User: The target is glutaredoxin 2 from Exiguobacterium.

Target sequence: MMPSKEHTTLTLYSRPGCTLCEEAAFLLDFVLDEFPDWTFEEVNIEEDAALSLRFLYEIPVVMHQSEIWSYGKFETETIRNRLLEKS

Starting minibinder: GEEEKLKKEIEAKRKKIEKKLDKVAKRLGMSKRQRRSLRRMLKFLARIARDVKILEKFERAVEEHAGLPSPREFSTALLEEPLRLKEEVEAAAQ

The two are predicted to dock like this:
């Protein structure tokens, strides 16, 4: 048995000054209150040129282990349903 | 200049509201995540505000709901306010 916190960690790709990203961050925190074993990390894409090239026009991006769960407008129910499937 | 003065006024109001949120959070025993969610809501509003009245409206919502009995009820009641105020800011910019 080797569960890791990567199993229950989401990544939010964002950048400073992105209003949709800031909205996504508070909505994601709100949703994760229902899922106490889960957390998320924010990654500022401006700090990595490869991330900027990949995600500049897609942020905010919510990712779990290499799978994109959401990009663009954050949809609370979409994320909640994905979390329910993984619970 | 004028925009820098506005940003300082907004930051001062944001800090005042944050203290009110901290008081409610302490009374309700809110978790670190729940408190972070509230701070993120406030940061979002401070980011989009074009004048201090947006933050004053959020402050009134905090006060209106401060008596709710649980962290979940308080957070849920407050969640719609940043989104509603975003629409107000966007409408005023047109």
């Amino acid at each position: 048995m080797m569960p890791s916190k990567e199993h229950t960690t989401l990544t939010l790709y964002s950048r400073p000054g992105c209003t949709l990203c800031e909205e996504a961050a508070f909505l994601l925190d709100f949703v994760l209150d229902e899922f106490p074993d889960w957390t998320f990390e924010e990654v500022n894409i401006e700090e990595d040129a490869a991330l900027s090239l990949r995600f500049l026009y897609e942020i905010p991006v919510v990712m779990h282990q290499s799978e994109i769960w959401s990009y663009g407008k954050f949809e609370t129910e979409t994320i909640r349903n994905r979390l329910l499937e993984k619970s | 200049g004028e925009e820098e003065k506005l940003k300082k006024e907004i930051e001062a109001k944001r800090k005042k509201i944050e203290k009110k949120l901290d008081k409610v959070a302490k009374r309700l025993g809110m978790s670190k995540r729940q408190r972070r969610s509230l701070r993120r809501m406030l940061k979002f509003l401070a980011r989009i505000a074009r004048d201090v009245k947006i933050l004053e409206k959020f402050e009134r919502a905090v006060e209106e709901h401060a008596g709710l009995p649980s962290p979940r009820e308080f957070s849920t009641a407050l969640l719609e306010e940043p989104l509603r105020l975003k629409e107000e800011v966007e409408a005023a910019a047109q």

Expert: All structures and outcomes here are computed predictions, with no experimental testing behind them.

User: What does mutating the binder's arginine 27 to lysine do?

Expert: Predicted affinity is essentially unchanged. Neither side chain, on helix 1, steadily touches the target. Binder Pro82 loses its contact with target Phe26, at no apparent cost. The starting design remains the baseline.

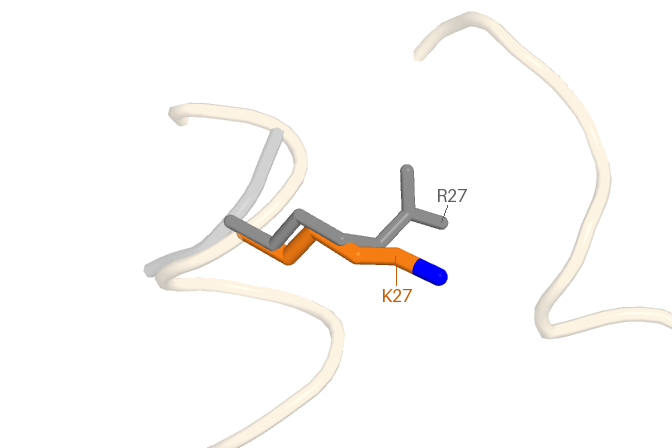
Arginine 27 to lysine, with the old side chain gray and the new one orange; target residues, blue in these close-ups, are too distant to appear. In every panel, a dashed line is a polar contact in that particular model; the text follows the consensus of the predictions, so the two can differ.

User: And arginine 35 to lysine?

Expert: The modelled interaction stays about the same, as does the baseline. This position is on helix 2, which faces the target, but neither residue makes a lasting contact.

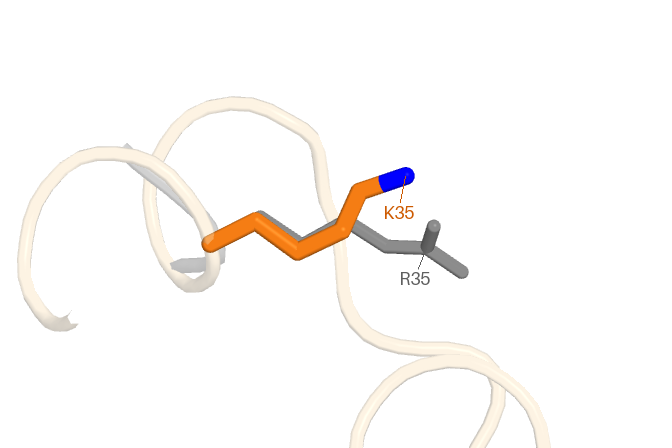
Arginine 35 to lysine, with no target residue nearby.

User: What about leucine 42 to alanine?

Expert: No real change in binding is predicted. Shortening this helix 2 side chain removes no steady target contact, and the baseline keeps leucine.

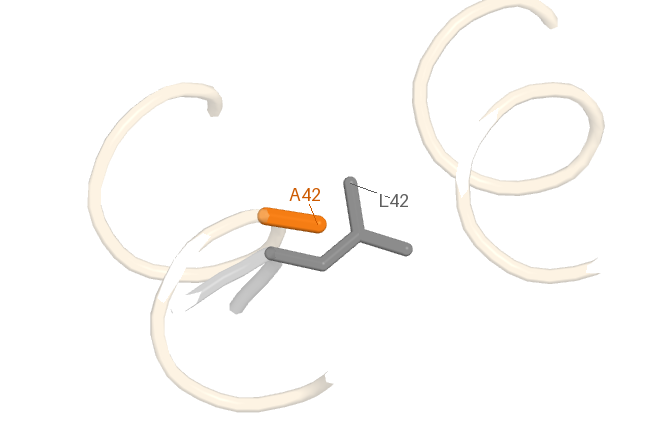
Leucine 42 to alanine, with no target residue in range.

User: How does arginine 33 to tryptophan fare?

Expert: It brings a large predicted loss, and the mutant cannot be placed on the target with confidence. Arg33, on helix 2, lies against target Asp29 and Leu32 and hydrogen-bonds to the backbone of Leu32 and Trp38. A rigid ring probably cannot reproduce those bonds, though its contacts are uncertain. Arginine stays.

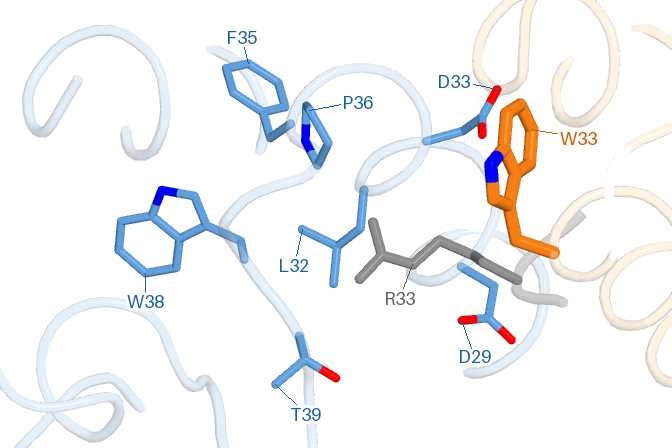
Arginine 33 to tryptophan, overlaid on the baseline's pose, near target Asp29, Leu32 and Trp38.

User: What if lysine 8 to arginine, serine 37 to glycine and leucine 38 to alanine come together?

Expert: The combination is predicted to boost binding and becomes the baseline. Positions 8 and 38 have no steady target contact before or after. On helix 2, Ser37 grazes target Phe26, Asp29 and Phe30, while glycine grazes only Phe26 and Asp29. On helix 4, binder Thr76 now meets target Phe30, and binder Leu79 reaches target Leu27. Smaller side chains may let the helices settle closer, but no single mutation can be credited.

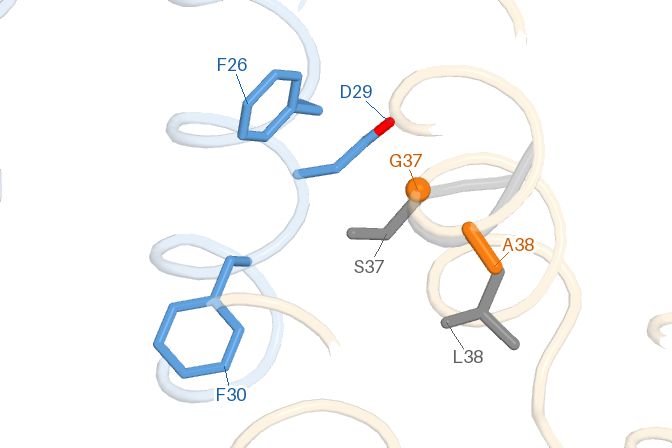
Serine 37 to glycine and leucine 38 to alanine, with target Phe26, Asp29 and Phe30.

User: What happens with arginine 33 to isoleucine?

Expert: Predicted affinity is lower, so the baseline keeps arginine. Isoleucine touches target Asp29, Leu32 and Asp33, and binder Arg36 adds packing against Asp29, but the backbone hydrogen bonds vanish. Together with the tryptophan result, this suggests that packing cannot replace arginine's long reach and hydrogen-bond donors.

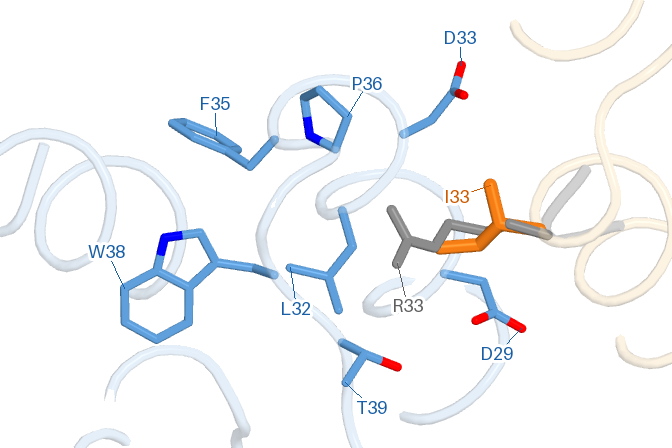
Arginine 33 to isoleucine, beside target Asp29, Leu32, Asp33 and Trp38.

User: And proline 82 to alanine?

Expert: This is a predicted gain, and it is carried forward. In the baseline, Pro82 on helix 4 rests against target Phe26. Alanine gives that up, while binder Arg47 picks up target Thr19. The contacts hardly explain the gain; alanine may simply suit the helix better, since proline lacks a backbone hydrogen-bond donor.

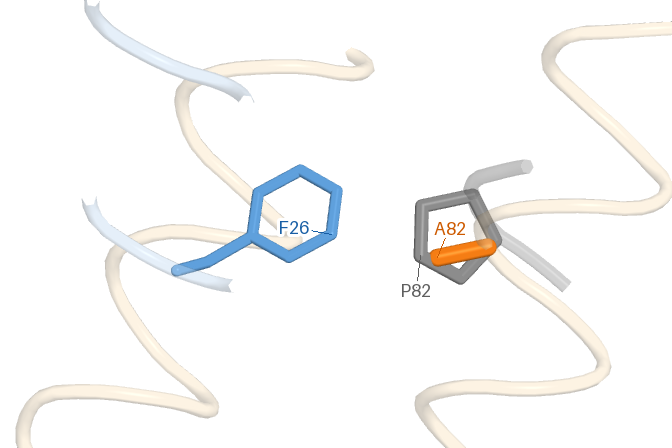
Proline 82 to alanine, near target Phe26.

User: What does arginine 47 to methionine do?

Expert: The modelled interaction gets stronger, making this the new baseline. Both residues, on helix 2, lie against target Gly17, Thr19 and Glu22. Arginine's salt bridge to Glu22 goes, but binder Lys43 forms one instead, and binder Ile48 gains contact with Thr19. A flexible, uncharged chain seems to fit here while a neighbor handles the charge.

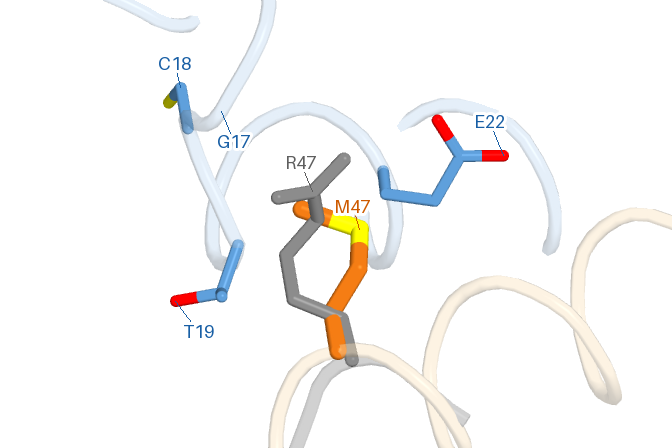
Arginine 47 to methionine, with target Gly17, Thr19 and Glu22.

User: And methionine 47 to isoleucine?

Expert: That is expected to reduce affinity, so methionine stays. Isoleucine keeps target Glu22 but loses Gly17 and Thr19, and binder Ile48 also leaves Thr19. Being hydrophobic is apparently not enough, as the shorter, branched chain lacks reach.

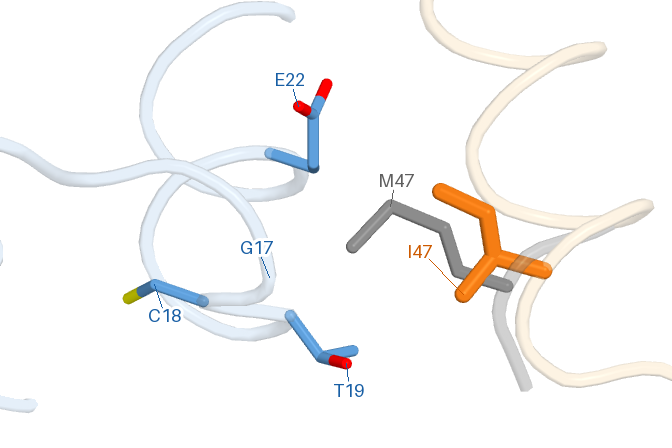
Methionine 47 to isoleucine, with target Gly17, Thr19 and Glu22.

User: What about arginine 72 to tryptophan?

Expert: It is predicted to diminish binding and is dropped. In the baseline, Arg72 on helix 4 packs against target Phe30, hydrogen-bonds to its backbone and forms salt bridges with target Asp33 and Glu34. Tryptophan only brushes Asp33, probably because a neutral ring is a poor partner for this acidic patch.

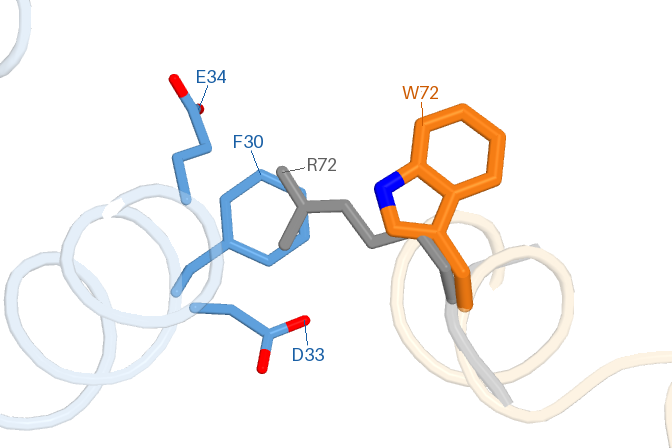
Arginine 72 to tryptophan, near target Phe30, Asp33 and Glu34.

User: How does phenylalanine 44 to methionine compare?

Expert: The modelled interaction gets weaker, and Phe44 stays. From helix 2, its ring spans target Thr19, Glu22, Glu23 and Phe26. Methionine retains only Glu22 and Phe26, suggesting that this surface needs a broad side chain to cover it.

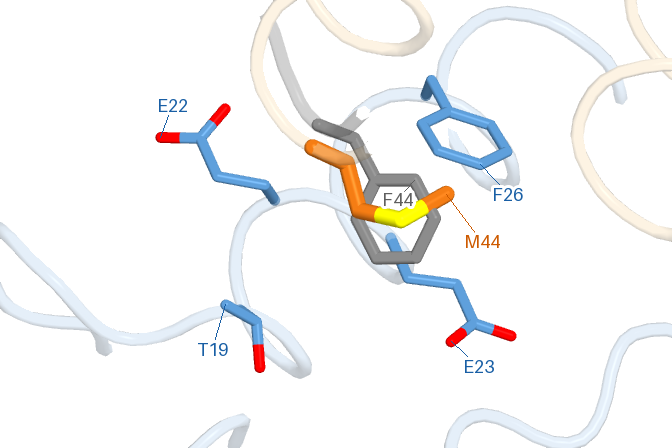
Phenylalanine 44 to methionine, with target Thr19, Glu22, Glu23 and Phe26.

User: Suppose glutamine 34 to leucine, phenylalanine 44 to valine and arginine 72 to asparagine are combined?

Expert: Predicted affinity is far lower, and none is kept. Leu34, on helix 2, trades glutamine's hydrogen bond to target Asp33 for contact with target Phe30. Val44 loses target Thr19 and Glu23, binder Ile48 loses Thr19, and Asn72 merely skims Asp33. New hydrogen bonds from binder Ser31 to target Asp33 and from binder Gly37's backbone to target Asp29 do not compensate. The blame cannot be apportioned, though other substitutions at 44 and 72 are also predicted losses.

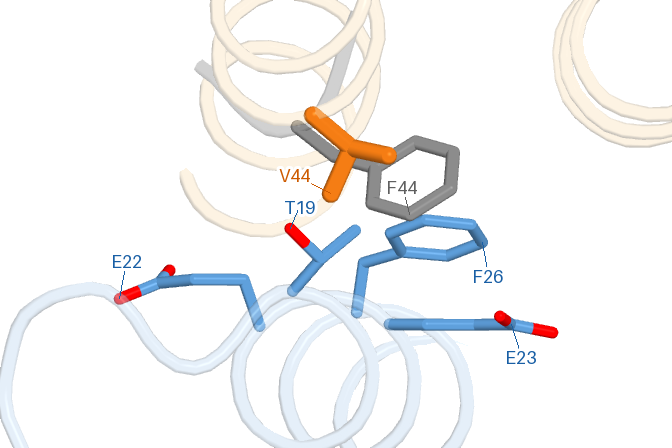
Phenylalanine 44 to valine, with target Thr19, Glu22, Glu23 and Phe26.

User: What does arginine 27 to lysine do on the current baseline?

Expert: Again, predicted affinity holds level. Neither residue engages the target steadily, and the baseline stands.

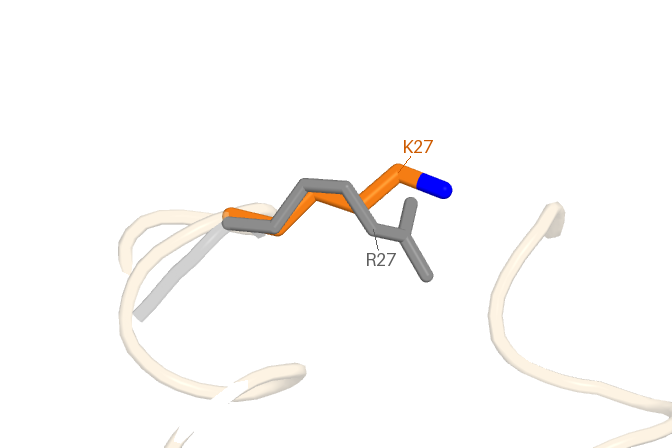
Arginine 27 to lysine, with no target residue close by.

User: And phenylalanine 44 to asparagine?

Expert: This is expected to reduce affinity sharply, so phenylalanine remains. Asparagine hydrogen-bonds to the backbone of target Thr19 but packs only against Glu22 and Phe26. The new bond apparently cannot repay the loss of a large nonpolar face.

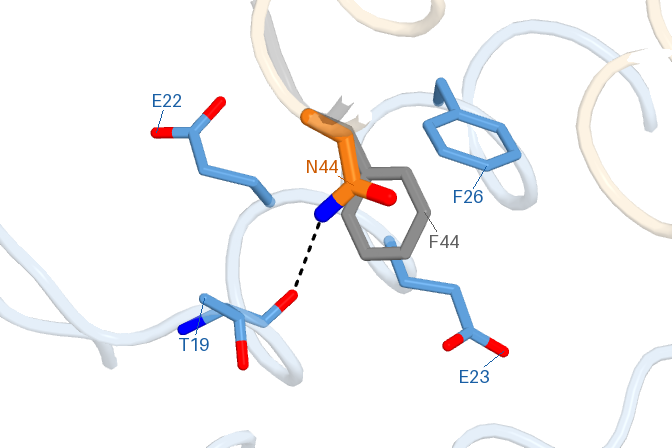
Phenylalanine 44 to asparagine, with target Thr19, Glu22, Glu23 and Phe26.

User: What about arginine 8 to lysine, glutamate 9 to lysine and methionine 47 to arginine together?

Expert: The result is a predicted loss, leaving the baseline as it is. Positions 8 and 9, on helix 1, make no steady target contact either way. Arg47 regains its salt bridge to target Glu22, but both it and binder Ile48 lose target Thr19. Binder Lys86 also comes near target Lys73, a like charge. This fits the earlier preference for methionine, although the other mutations may contribute.

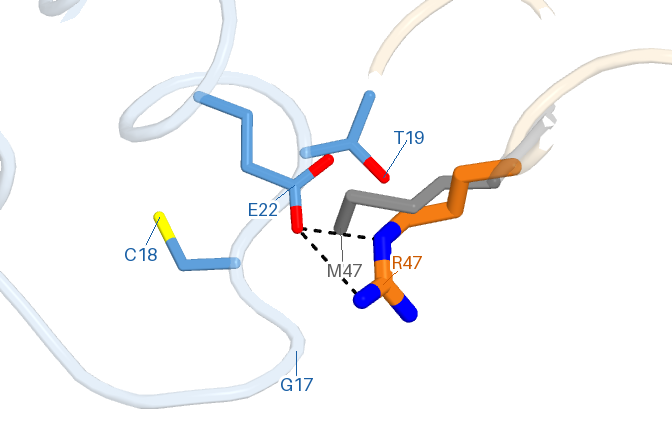
Methionine 47 to arginine, with target Gly17, Thr19 and Glu22.

User: How about leucine 79 to valine?

Expert: Predicted binding hardly moves, and leucine stays. Leu79, on helix 4, touches target Phe26 and Phe30, whereas valine reaches only Phe30. Its Phe26 contact seems dispensable, perhaps because other binder residues cover that ring.

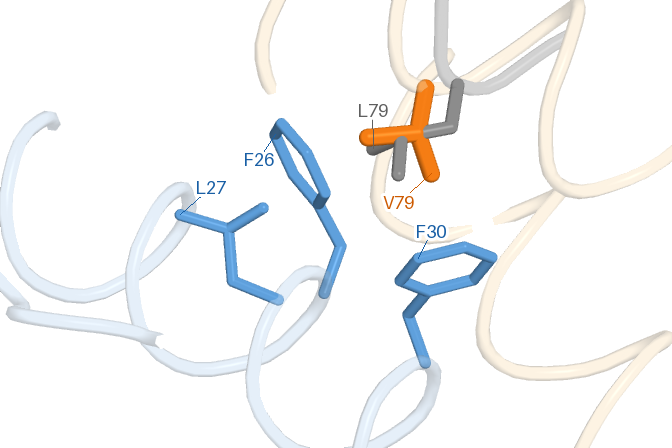
Leucine 79 to valine, near target Phe26, Leu27 and Phe30.

User: And leucine 83 to methionine?

Expert: There is no clear predicted gain or loss, so the baseline holds. Both hydrophobic side chains sit against target Phe26 from helix 4 and seem interchangeable.

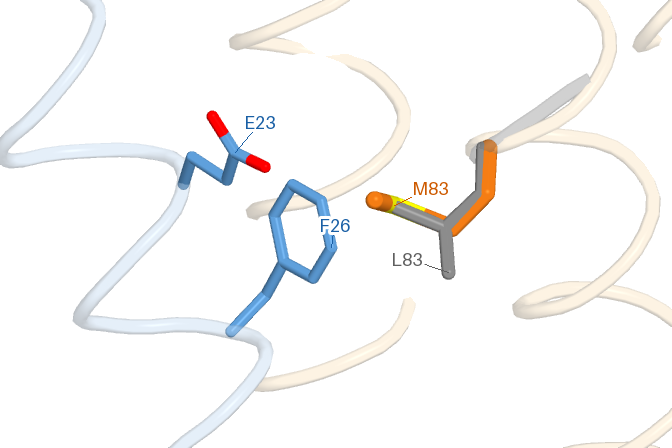
Leucine 83 to methionine, near target Glu23 and Phe26.

User: What does the binder's glutamate 73 to alanine do?

Expert: The modelled interaction is about as strong as before, and glutamate stays. Although this position adjoins Arg72 on helix 4, neither residue makes steady contact with the target.

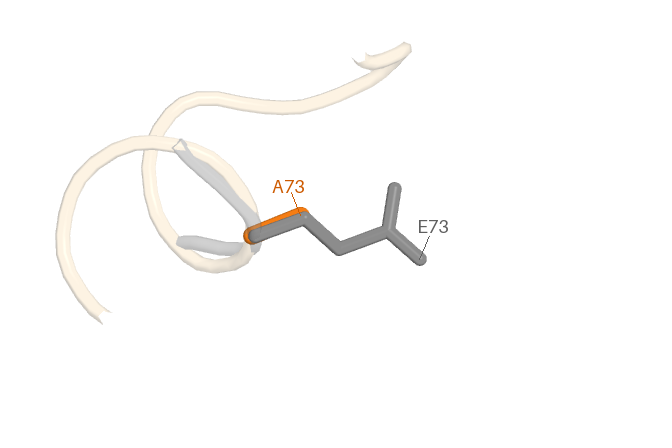
Glutamate 73 to alanine, with no target residue in range.

User: Which design is best overall, and what does this target want?

Expert: The best carries lysine 8 to arginine, serine 37 to glycine, leucine 38 to alanine, arginine 47 to methionine and proline 82 to alanine. Its predicted affinity is far higher than the starting design's, and its interface is modelled with confidence.

Final sequence: GEEEKLKREIEAKRKKIEKKLDKVAKRLGMSKRQRRGARRMLKFLAMIARDVKILEKFERAVEEHAGLPSPREFSTALLEEALRLKEEVEAAAQ

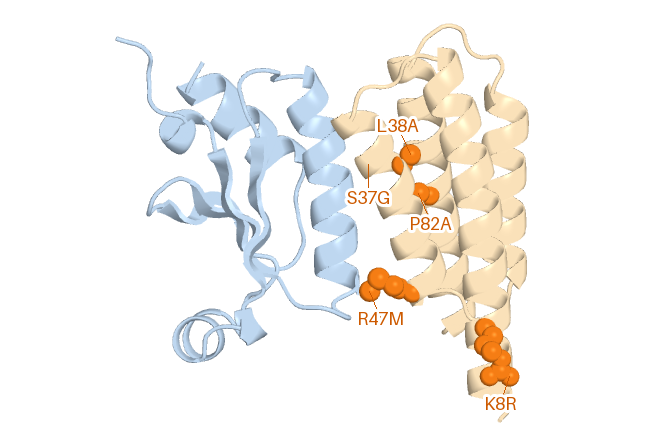
The final complex, with the target pale blue, the binder pale orange and side chains that differ from the start as orange spheres.

The predictions favor a nonpolar center ringed by positive charge, presented by binder helices 2 and 4. At the center, binder Met41, Phe44, Leu79 and Leu83 cover target Phe26, while Thr76 and Leu79 meet target Phe30. Position 44 does best with a broad aromatic ring, and 47 with a long, unbranched, neutral chain reaching target Gly17 and Thr19. Positions 79 and 83 tolerate conservative hydrophobic swaps. Alanine is preferred to proline at 82, and small residues at 37 and 38 are supported only as part of a combination.

Around the rim, the models favor arginine at 33 for hydrogen bonds to the target backbone, and at 72 for target Phe30, Asp33 and Glu34. Binder Arg36, Arg40, Lys43 and Lys86 also pair with target acids, though none is mutated here. The predictions argue against replacing Arg33 or Arg72 with neutral residues, shrinking Phe44, or putting a short, branched side chain at 47.